# Side-chain substitutions in an antibody Fv against a Bacteroidota ABM domain

The site on this ABM domain-containing protein from Bacteroidota posed a mixed chemical problem. Its strands offered greasy side chains, its helices carried charges, and a glycine-containing loop exposed backbone groups to hydrogen bonding. An antibody Fv had to accommodate all of these at once.

Target: MINVIVTYTVNPGFVPSNKANIQKFLEDFKKLDPSTFEYKVFVKEDGVTFVHYSNYSNEEVQHEVLNVPSFKEFQKLRDESGLNGSHKVEFLQSIL

Starting Fv: VH: EVQLQESGPGLVKPGGSLSLSCAASGFKFSLAEMSWVRQTPERGLEWVAYINDEGDKKYAPSTVKGRFTVSRDNAKNTLYLQMNSLTSEDTAVYYCAASRPYLDHYLFYWGQGTLVTVSS VL: DIQMTQSPASLSASVGDRVTITCRASENVRFKLAWYQQKPGKSPKLLVYNAQFLMEGVPSRFSGSGSGTDFSLTISSLQPEDFATYYCQHVYTFPFTFGSGTKLEIK

Backbone model:
Amino acid sequence: MINVIVTYTVNPGFVPSNKANIQKFLEDFKKLDPSTFEYKVFVKEDGVTFVHYSNYSNEEVQHEVLNVPSFKEFQKLRDESGLNGSHKVEFLQSIL
Amino acid sequence: EVQLQESGPGLVKPGGSLSLSCAASGFKFSLAEMSWVRQTPERGLEWVAYINDEGDKKYAPSTVKGRFTVSRDNAKNTLYLQMNSLTSEDTAVYYCAASRPYLDHYLFYWGQGTLVTVSS
Amino acid sequence: DIQMTQSPASLSASVGDRVTITCRASENVRFKLAWYQQKPGKSPKLLVYNAQFLMEGVPSRFSGSGSGTDFSLTISSLQPEDFATYYCQHVYTFPFTFGSGTKLEIK
């Protein structure tokens, strides 16, 4: 089981685009096997900091999810928008 | 546990060739981007090759471009470095290294290194 | 190619000291900067990514800072296990060049 948290802050003007791009890839993730992964996105109370939680049965599932075309496009547009070094990745271990 | 294990040390004369290998275990090798990094006391660490997961995208710096060729065999979980036209300046410890998802190009996993000596 | 100028080349210090190692890029690399630690006879170990974030298991006495062309790694209170060589590397565009290293020695 692979568990990941990704946190980043976007410029306020990019927030609507970021949300729209996230909606697109979450819709496309529905085409994948939902028993093999979980992907949730949150925004903090500041309205500009996003938290992505995901877990995957294995590396193959993770690779498949991360290579969905709409997800790759989301990453590209988010990164080009200017994250000012805020992109943080945490790899987590389950206590179960 | 992730392990990267380079082939044993090599000795070769100037102008010669040598092929290094790196055996990988503990992660899905076929899904990982891989690199070779070399090291000398004088020059420190030098990135010398990159190869993507499928093996169709490769880069090398100008210091070794055309002489060094990286390749991989995903069925054997093995990374390779073919080194041709070697000079004494290619004497170094050679490491294989891997990144992780989300940490693109940051070298998270490293082998123990193997010494290549180019000497008359 | 982007050149990484690291200083000092070597540094002698005592346990408990605060030290700072610097790294300058010849071009703007944004925040795409790594720090590695290498102990004698061992492989490099990634300490810091995106200029400022510590890898899991790295002690909080380490900190990275900077952006663009000027970066630093600070160790707030040296421990015996911190005596090693430290390298910066940018990961902005190919080729991903390293600094020349800073050897941190026990006084």

Residues are numbered sequentially along each chain, not by an antibody scheme. Binder residues carry VH or VL, and unprefixed residues belong to the target. All structures and binding changes here were computed, and none was measured at the bench. Each mutant was built on the baseline, the best design up to that point, and compared with it.

## VL Y49R

VL Tyr49, a framework residue, hydrogen-bonded to the backbone of Val89 on a target strand. Applied to the baseline, Y49R was predicted to disfavor binding strongly. The mutant could not be placed reliably on the target. A flexible cation may have been a poor substitute for a rigid ring holding its hydroxyl against the backbone.

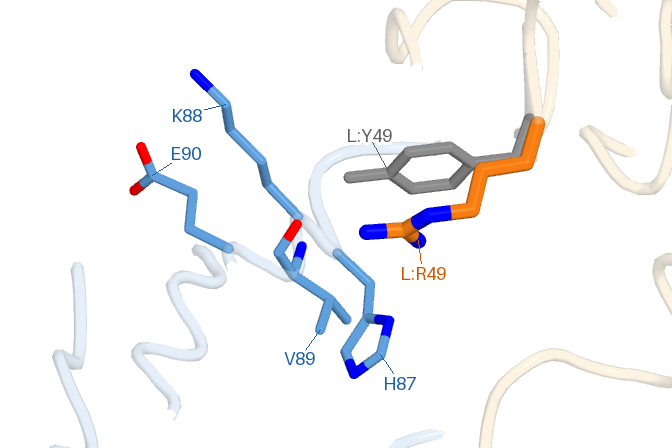
VL Y49R overlaid on the baseline pose near His87, Lys88 and Val89, with the old side chain gray, the new one orange and target residues blue. In every panel, a dashed line is a polar contact in that particular model; only those that persist from model to model count as bonds in the text.

## VH R100Q / VL F31L

VH Arg100 in CDR-H3 lay against Phe91, and VL Phe31 in CDR-L1 covered the loop residues Asn84 and Gly85. R100Q/F31L likely made the Fv a much looser binder, by prediction. No dependable complex emerged. Both substitutions removed flat groups suited to stacking, but their effects could not be separated.

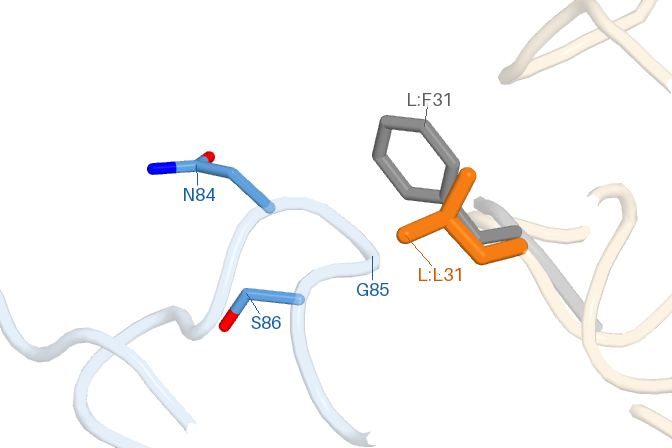
VL F31L overlaid on the baseline pose beside Asn84, Gly85 and Ser86.

## VH L103F

VH Leu103 in CDR-H3 also touched Phe91. Modeling suggested that, upon L103F, the binder lost affinity. Pairing aromatic rings was chemically plausible, but the mutant's position was uncertain, leaving no contacts to explain the loss.

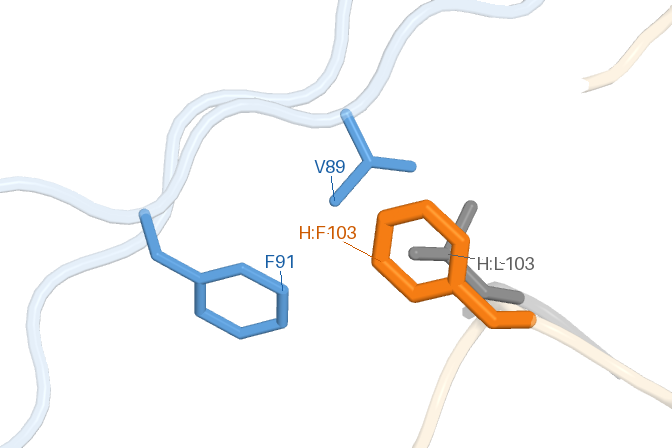
VH L103F near Val89 and Phe91.

## VH R100I/Y102M

VH Tyr102 nestled among Val4, Val6, Leu66, Val89 and Phe91 and hydrogen-bonded to Tyr56, while VH Arg100 leaned on Phe91. Together, R100I/Y102M heavily disfavored binding in the model. The binding mode was unresolved. Methionine could offer neither the ring nor the hydroxyl that appeared to suit this hollow, although the isoleucine may have contributed too.

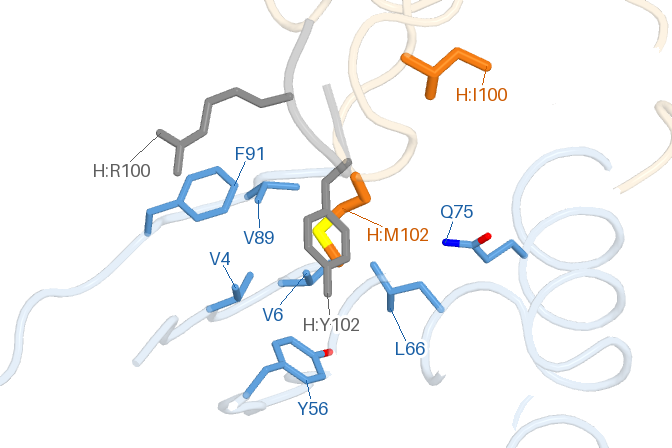
VH R100I/Y102M with Val4, Val6, Tyr56, Leu66, Val89 and Phe91.

## VL Y49W

This substitution again replaced VL Tyr49, the partner of the Val89 backbone. Y49W was expected to make the Fv a far looser binder. No trustworthy placement was found. With arginine and tryptophan both faring poorly, the position seemed to need tyrosine's particular shape and hydroxyl, beyond aromaticity or a hydrogen-bond donor alone.

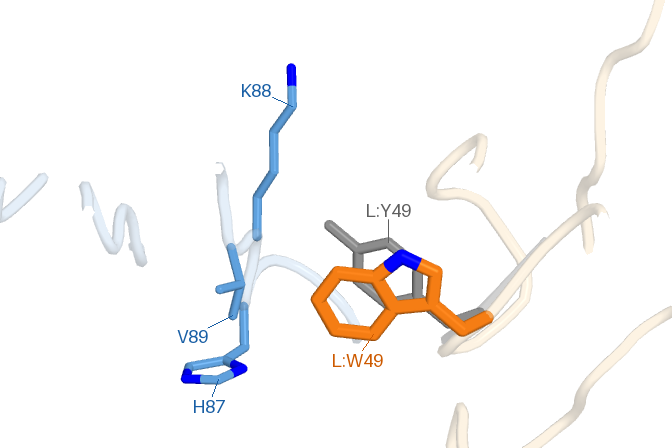
VL Y49W overlaid on the baseline pose near His87, Lys88 and Val89.

## VL R30K/F53N

VL Arg30 in CDR-L1 had no persistent target contact, and VL Phe53 in CDR-L2 rested on Ser86, His87 and Lys88. Modeling suggested that, upon R30K/F53N, the binder gained substantial affinity, and this mutant became the baseline.

VL Lys30 reached Glu80, and VL Asn53 settled against Gly85 and His87. The wider interface shifted as well. VH Asp104 formed a salt bridge with Lys72, and VH Tyr102 gained a hydrogen bond to Gln62. VL Phe31 moved from Asn84 and Gly85 to Gly82, while VL Tyr49 traded the Val89 backbone for His87. A small amide may have suited the polar loop better than a phenyl ring, and lysine complemented the acidic helix, but neither substitution could be credited alone.

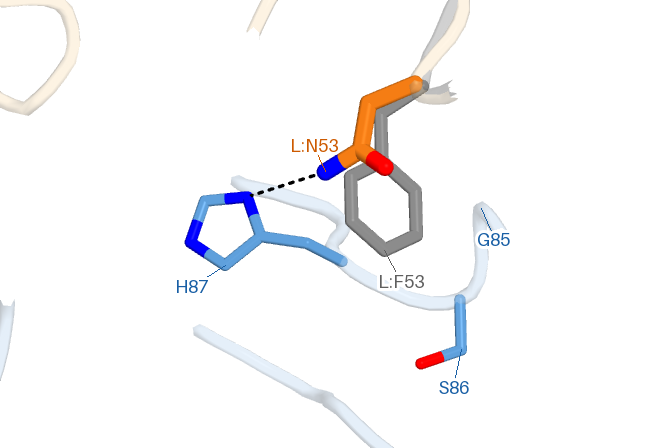
VL F53N beside Gly85, Ser86 and His87, with the old binder overlaid on the new pose.

## VH L31I / VL N53V

VH Leu31 in CDR-H1 lay along the helix at Glu59, Glu60 and His63, and VL Asn53 met Gly85 and His87. Applied to the new baseline, L31I/N53V was computed to disfavor binding sharply. The complex could not be modeled with confidence. Both new side chains branched close to the backbone and valine lacked the amide, so either could have spoiled the fit.

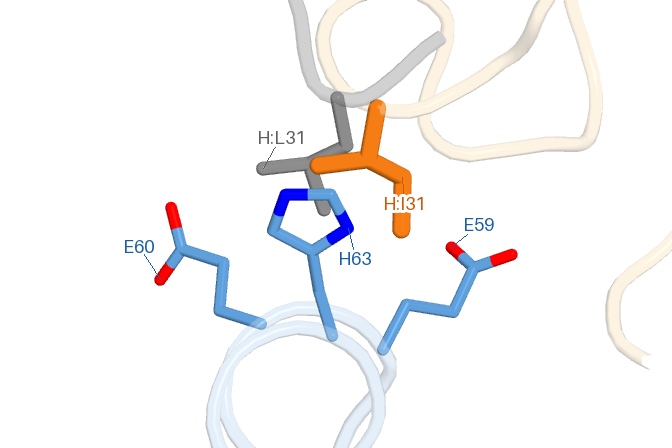
VH L31I beside Glu59, Glu60 and His63.

## VH L31F/D104L

VH Leu31 touched Glu59, Glu60 and His63, and VH Asp104 in CDR-H3 paired with Lys72. The prediction for L31F/D104L was a much looser binder. VH Phe31 kept the same helix neighbors, but VH Leu104 found no steady partner. The hydrogen bonds from VH Asp53 to His63 and from VL Tyr49 to the His87 backbone also disappeared. VL Phe31 slid back to Asn84 and Gly85, and VH Leu103 picked up Val89, which apparently did not offset the lost polar contacts.

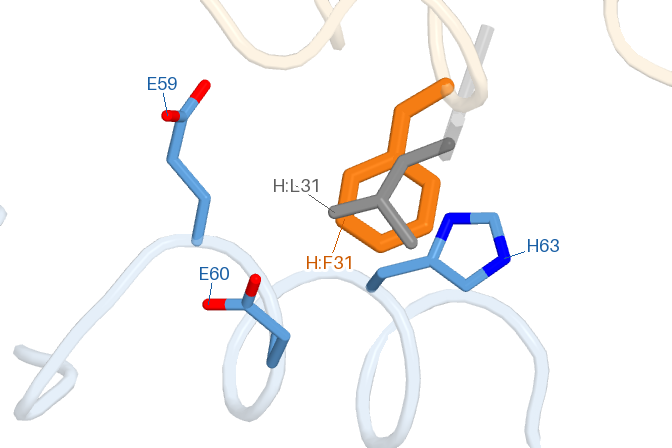
VH L31F beside Glu59, Glu60 and His63.

## VH L31Y

Here VH Leu31, on the same stretch of helix, was changed alone. Modeling suggested that Y31's ring in place of leucine cost the binder affinity. VH Tyr31 still touched Glu59, Glu60 and His63, and VH Leu103 gained Phe91. However, the VH Asp53 bond to His63 and the VH Asp104 bridge to Lys72 were lost, and VL Phe31 again slid back. Both aromatic replacements coincided with loss of the His63 bond, suggesting that a ring here nudged the Fv out of register.

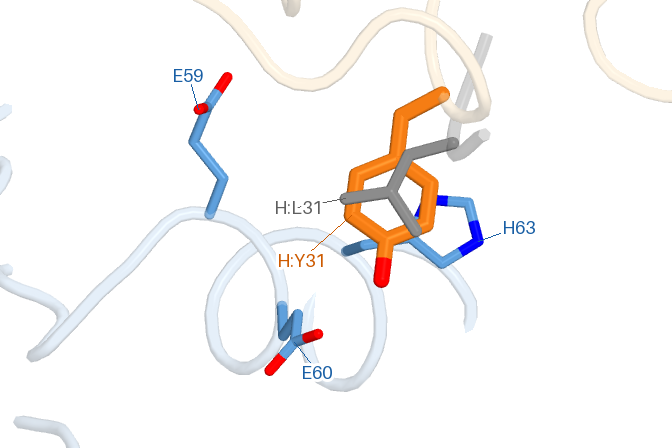
VH L31Y beside Glu59, Glu60 and His63.

## VL Y49Q

In this baseline, VL Tyr49 lay against His87 and hydrogen-bonded to both its backbone and its side chain. Y49Q was predicted to disfavor binding severely. The mutant had no well-defined placement. Glutamine could form hydrogen bonds, but probably lacked the reach and flat surface that tyrosine presented to the histidine.

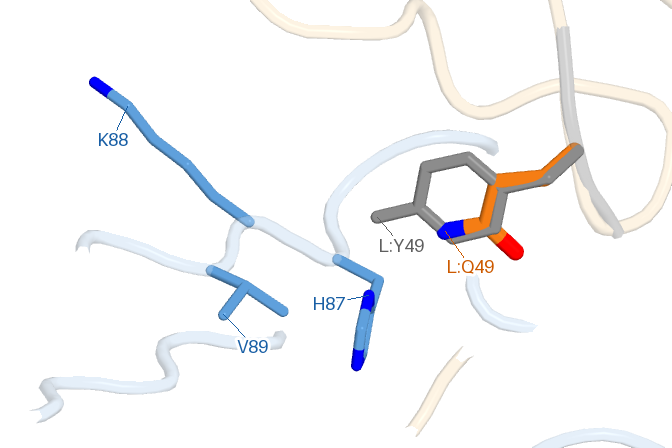
VL Y49Q overlaid on the baseline pose near His87, Lys88 and Val89.

## VH P101R / VL F31L

VH Pro101 in CDR-H3 only grazed Gln62, Leu66 and Phe91, while VL Phe31 covered Glu80 and Gly82. P101R/F31L likely made the Fv a far looser binder, according to the model. Its docking was unreliable. Losing proline may have slackened CDR-H3, and leucine may have covered the glycine less well. Neither mutant containing F31L tested it alone.

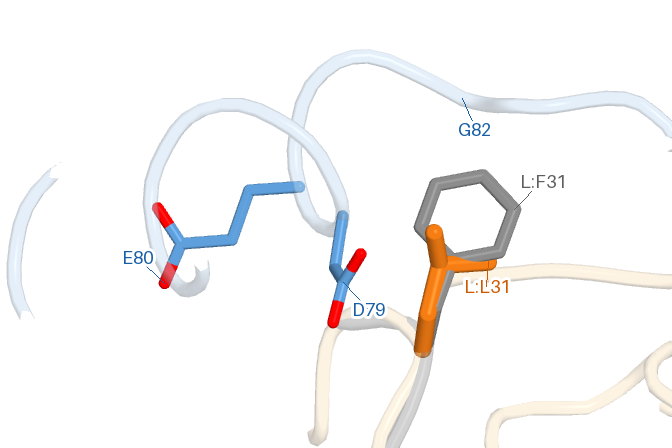
VL F31L overlaid on the baseline pose near Asp79, Glu80 and Gly82.

## VH L103Y

VH Leu103 made no lasting target contact in this baseline. Modeling suggested that, upon L103Y, the binder gained affinity, and the substitution was carried forward alongside VL R30K/F53N. VH Tyr103 lay across Val89 and Phe91, although VH Tyr102 lost its bond to Gln62. Better coverage of the hydrophobic strand was the likely benefit. Phenylalanine had fared poorly here on the starting design, so the hydroxyl or the shifted interface may have mattered, and the contacts did not settle which.

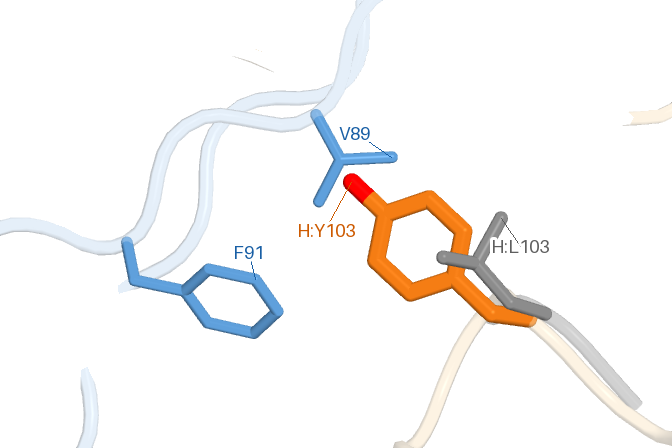
VH L103Y near Val89 and Phe91.

## VH D104Y / VL N53F

VH Asp104 bridged to Lys72. VL Asn53 touched Gly85 and His87, and now also hydrogen-bonded to the His87 backbone. Applied to the baseline, D104Y/N53F strongly disfavored predicted binding. No credible arrangement resulted. Each substitution replaced a small polar partner with a bulky ring, and either could have accounted for the decline.

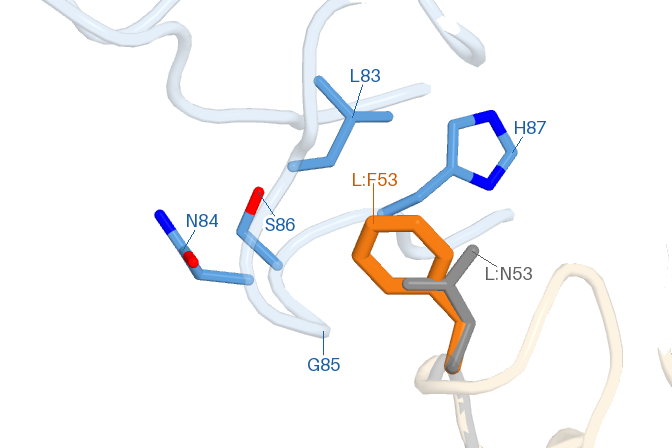
VL N53F overlaid on the baseline pose beside Asn84, Gly85, Ser86 and His87.

## VL K30N/Y49S

VL Lys30 formed a salt bridge with Glu80, despite the like charge of nearby Lys76, and VL Tyr49 held His87. K30N/Y49S was expected to make the Fv a looser binder. VL Asn30 still touched Glu80 but could not pair charges with it, and VL Ser49 lost steady contact, probably being too short. In CDR-H3, VH Tyr102 lost its bond to Tyr56 and VH Tyr103 left Phe91, hinting that the light chain helped seat the heavy chain.

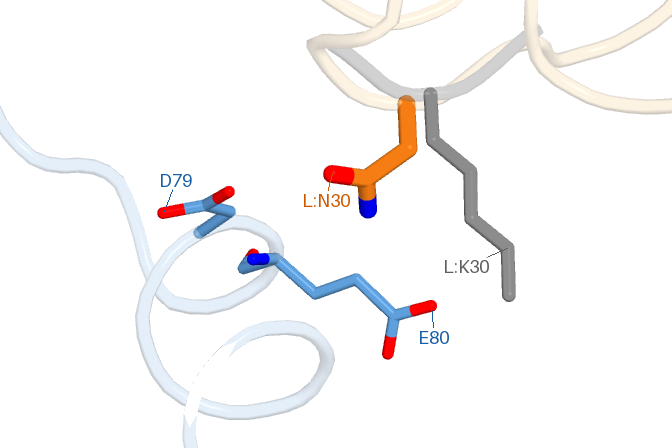
VL K30N beside Asp79 and Glu80.

## VL Q52L

VL Gln52 in CDR-L2 hydrogen-bonded to the backbone of Asn84 and Gly85. Modeling suggested that, upon Q52L, the binder lost affinity. VL Leu52 merely rested against Asn84, and VL Asn50 lost contact with Asp79. This single substitution indicated that the loop's exposed backbone preferred a polar partner to a hydrocarbon of similar size.

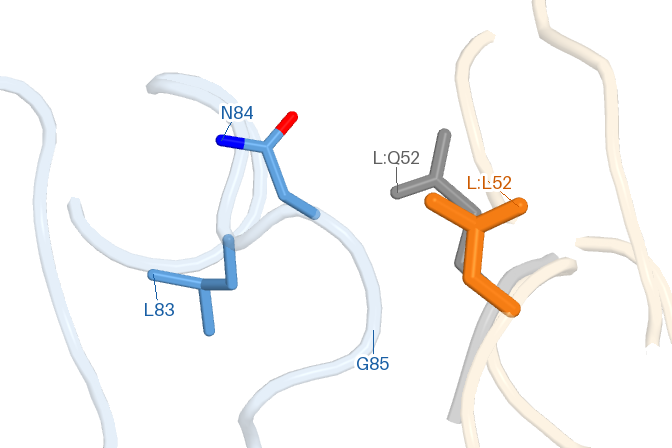
VL Q52L beside Leu83, Asn84 and Gly85.

## VH Y103W/D104Y

VH Tyr103 covered Val89 and Phe91, next to the VH Asp104 bridge to Lys72. Y103W/D104Y was computed to disfavor binding by a wide margin. VH Trp103 kept both hydrophobic neighbors, but VH Tyr104 engaged nothing consistently. The VL Lys30 salt bridge and the VL Gln52 backbone bonds were also lost. The missing charge, the added bulk or both may have dislodged the light chain.

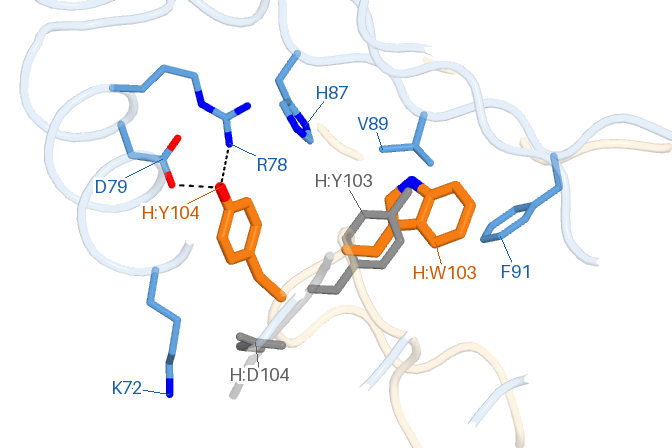
VH Y103W/D104Y with Lys72, Val89 and Phe91.

## VH F27W/Y102W

VH Phe27 in CDR-H1 only brushed Glu59, whereas VH Tyr102 filled the hydrophobic hollow and bonded to Tyr56. F27W/Y102W was predicted to make the Fv a much looser binder. Its position on the target remained uncertain. Like methionine, tryptophan lacked tyrosine's hydroxyl, and it may also have been too large, though F27W could have disturbed CDR-H1 independently.

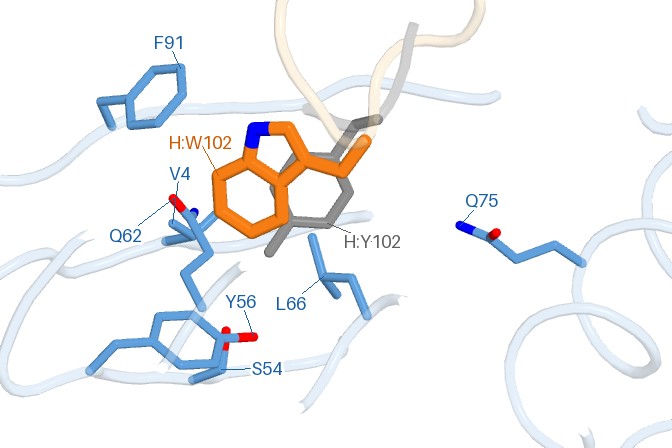
VH Y102W with Val4, Tyr56, Gln62, Leu66 and Phe91.

## The resulting design

The best design combined VH L103Y with VL R30K/F53N. It was predicted to bind far better than the starting Fv, with a confidently modeled interface.

Final Fv: VH: EVQLQESGPGLVKPGGSLSLSCAASGFKFSLAEMSWVRQTPERGLEWVAYINDEGDKKYAPSTVKGRFTVSRDNAKNTLYLQMNSLTSEDTAVYYCAASRPYYDHYLFYWGQGTLVTVSS VL: DIQMTQSPASLSASVGDRVTITCRASENVKFKLAWYQQKPGKSPKLLVYNAQNLMEGVPSRFSGSGSGTDFSLTISSLQPEDFATYYCQHVYTFPFTFGSGTKLEIK

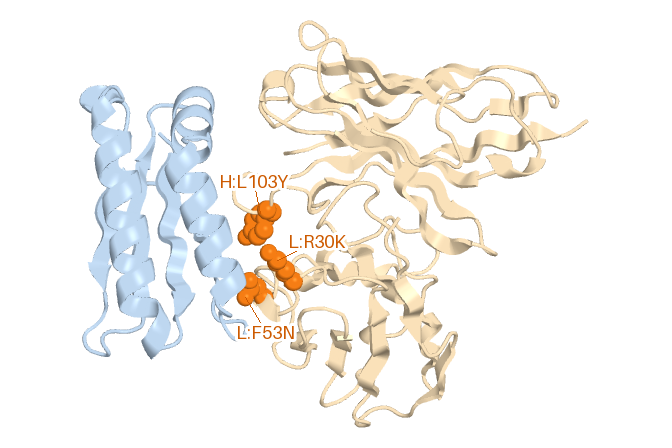
The final complex, with the target pale blue, the binder pale orange and the side chains that differ from the start as orange spheres.

## What this target wanted from a binder

The predictions favored tyrosines on the hydrophobic patch. VH Tyr102 sat among the valines, Leu66 and Phe91 with its hydroxyl on Tyr56, and VH Tyr103 covered Val89 and Phe91. VH Arg100 and Pro101 flanked them.

Along the loop from Asn84 to His87, the predictions favored hydrogen-bonding side chains: VL Tyr49, Gln52 and Asn53. On the helices they favored complementary charges, with VH Asp104 facing Lys72 and VL Lys30 facing Glu80. VH Lys28 paired with Glu60 but was never varied. Leucine was preferred at VH 31, where it preserved the VH Asp53 bond to His63, and VL Phe31 remained over Gly82.

The clearest things to avoid, on these predictions, were replacing VL Tyr49, putting an aromatic ring at VH 31 and making VL 52 hydrophobic. Mutants that altered VH Arg100, Pro101, Tyr102 or Asp104, or VL Phe31, also fared poorly, but always with a second substitution present, so the evidence for each of those residues was less direct.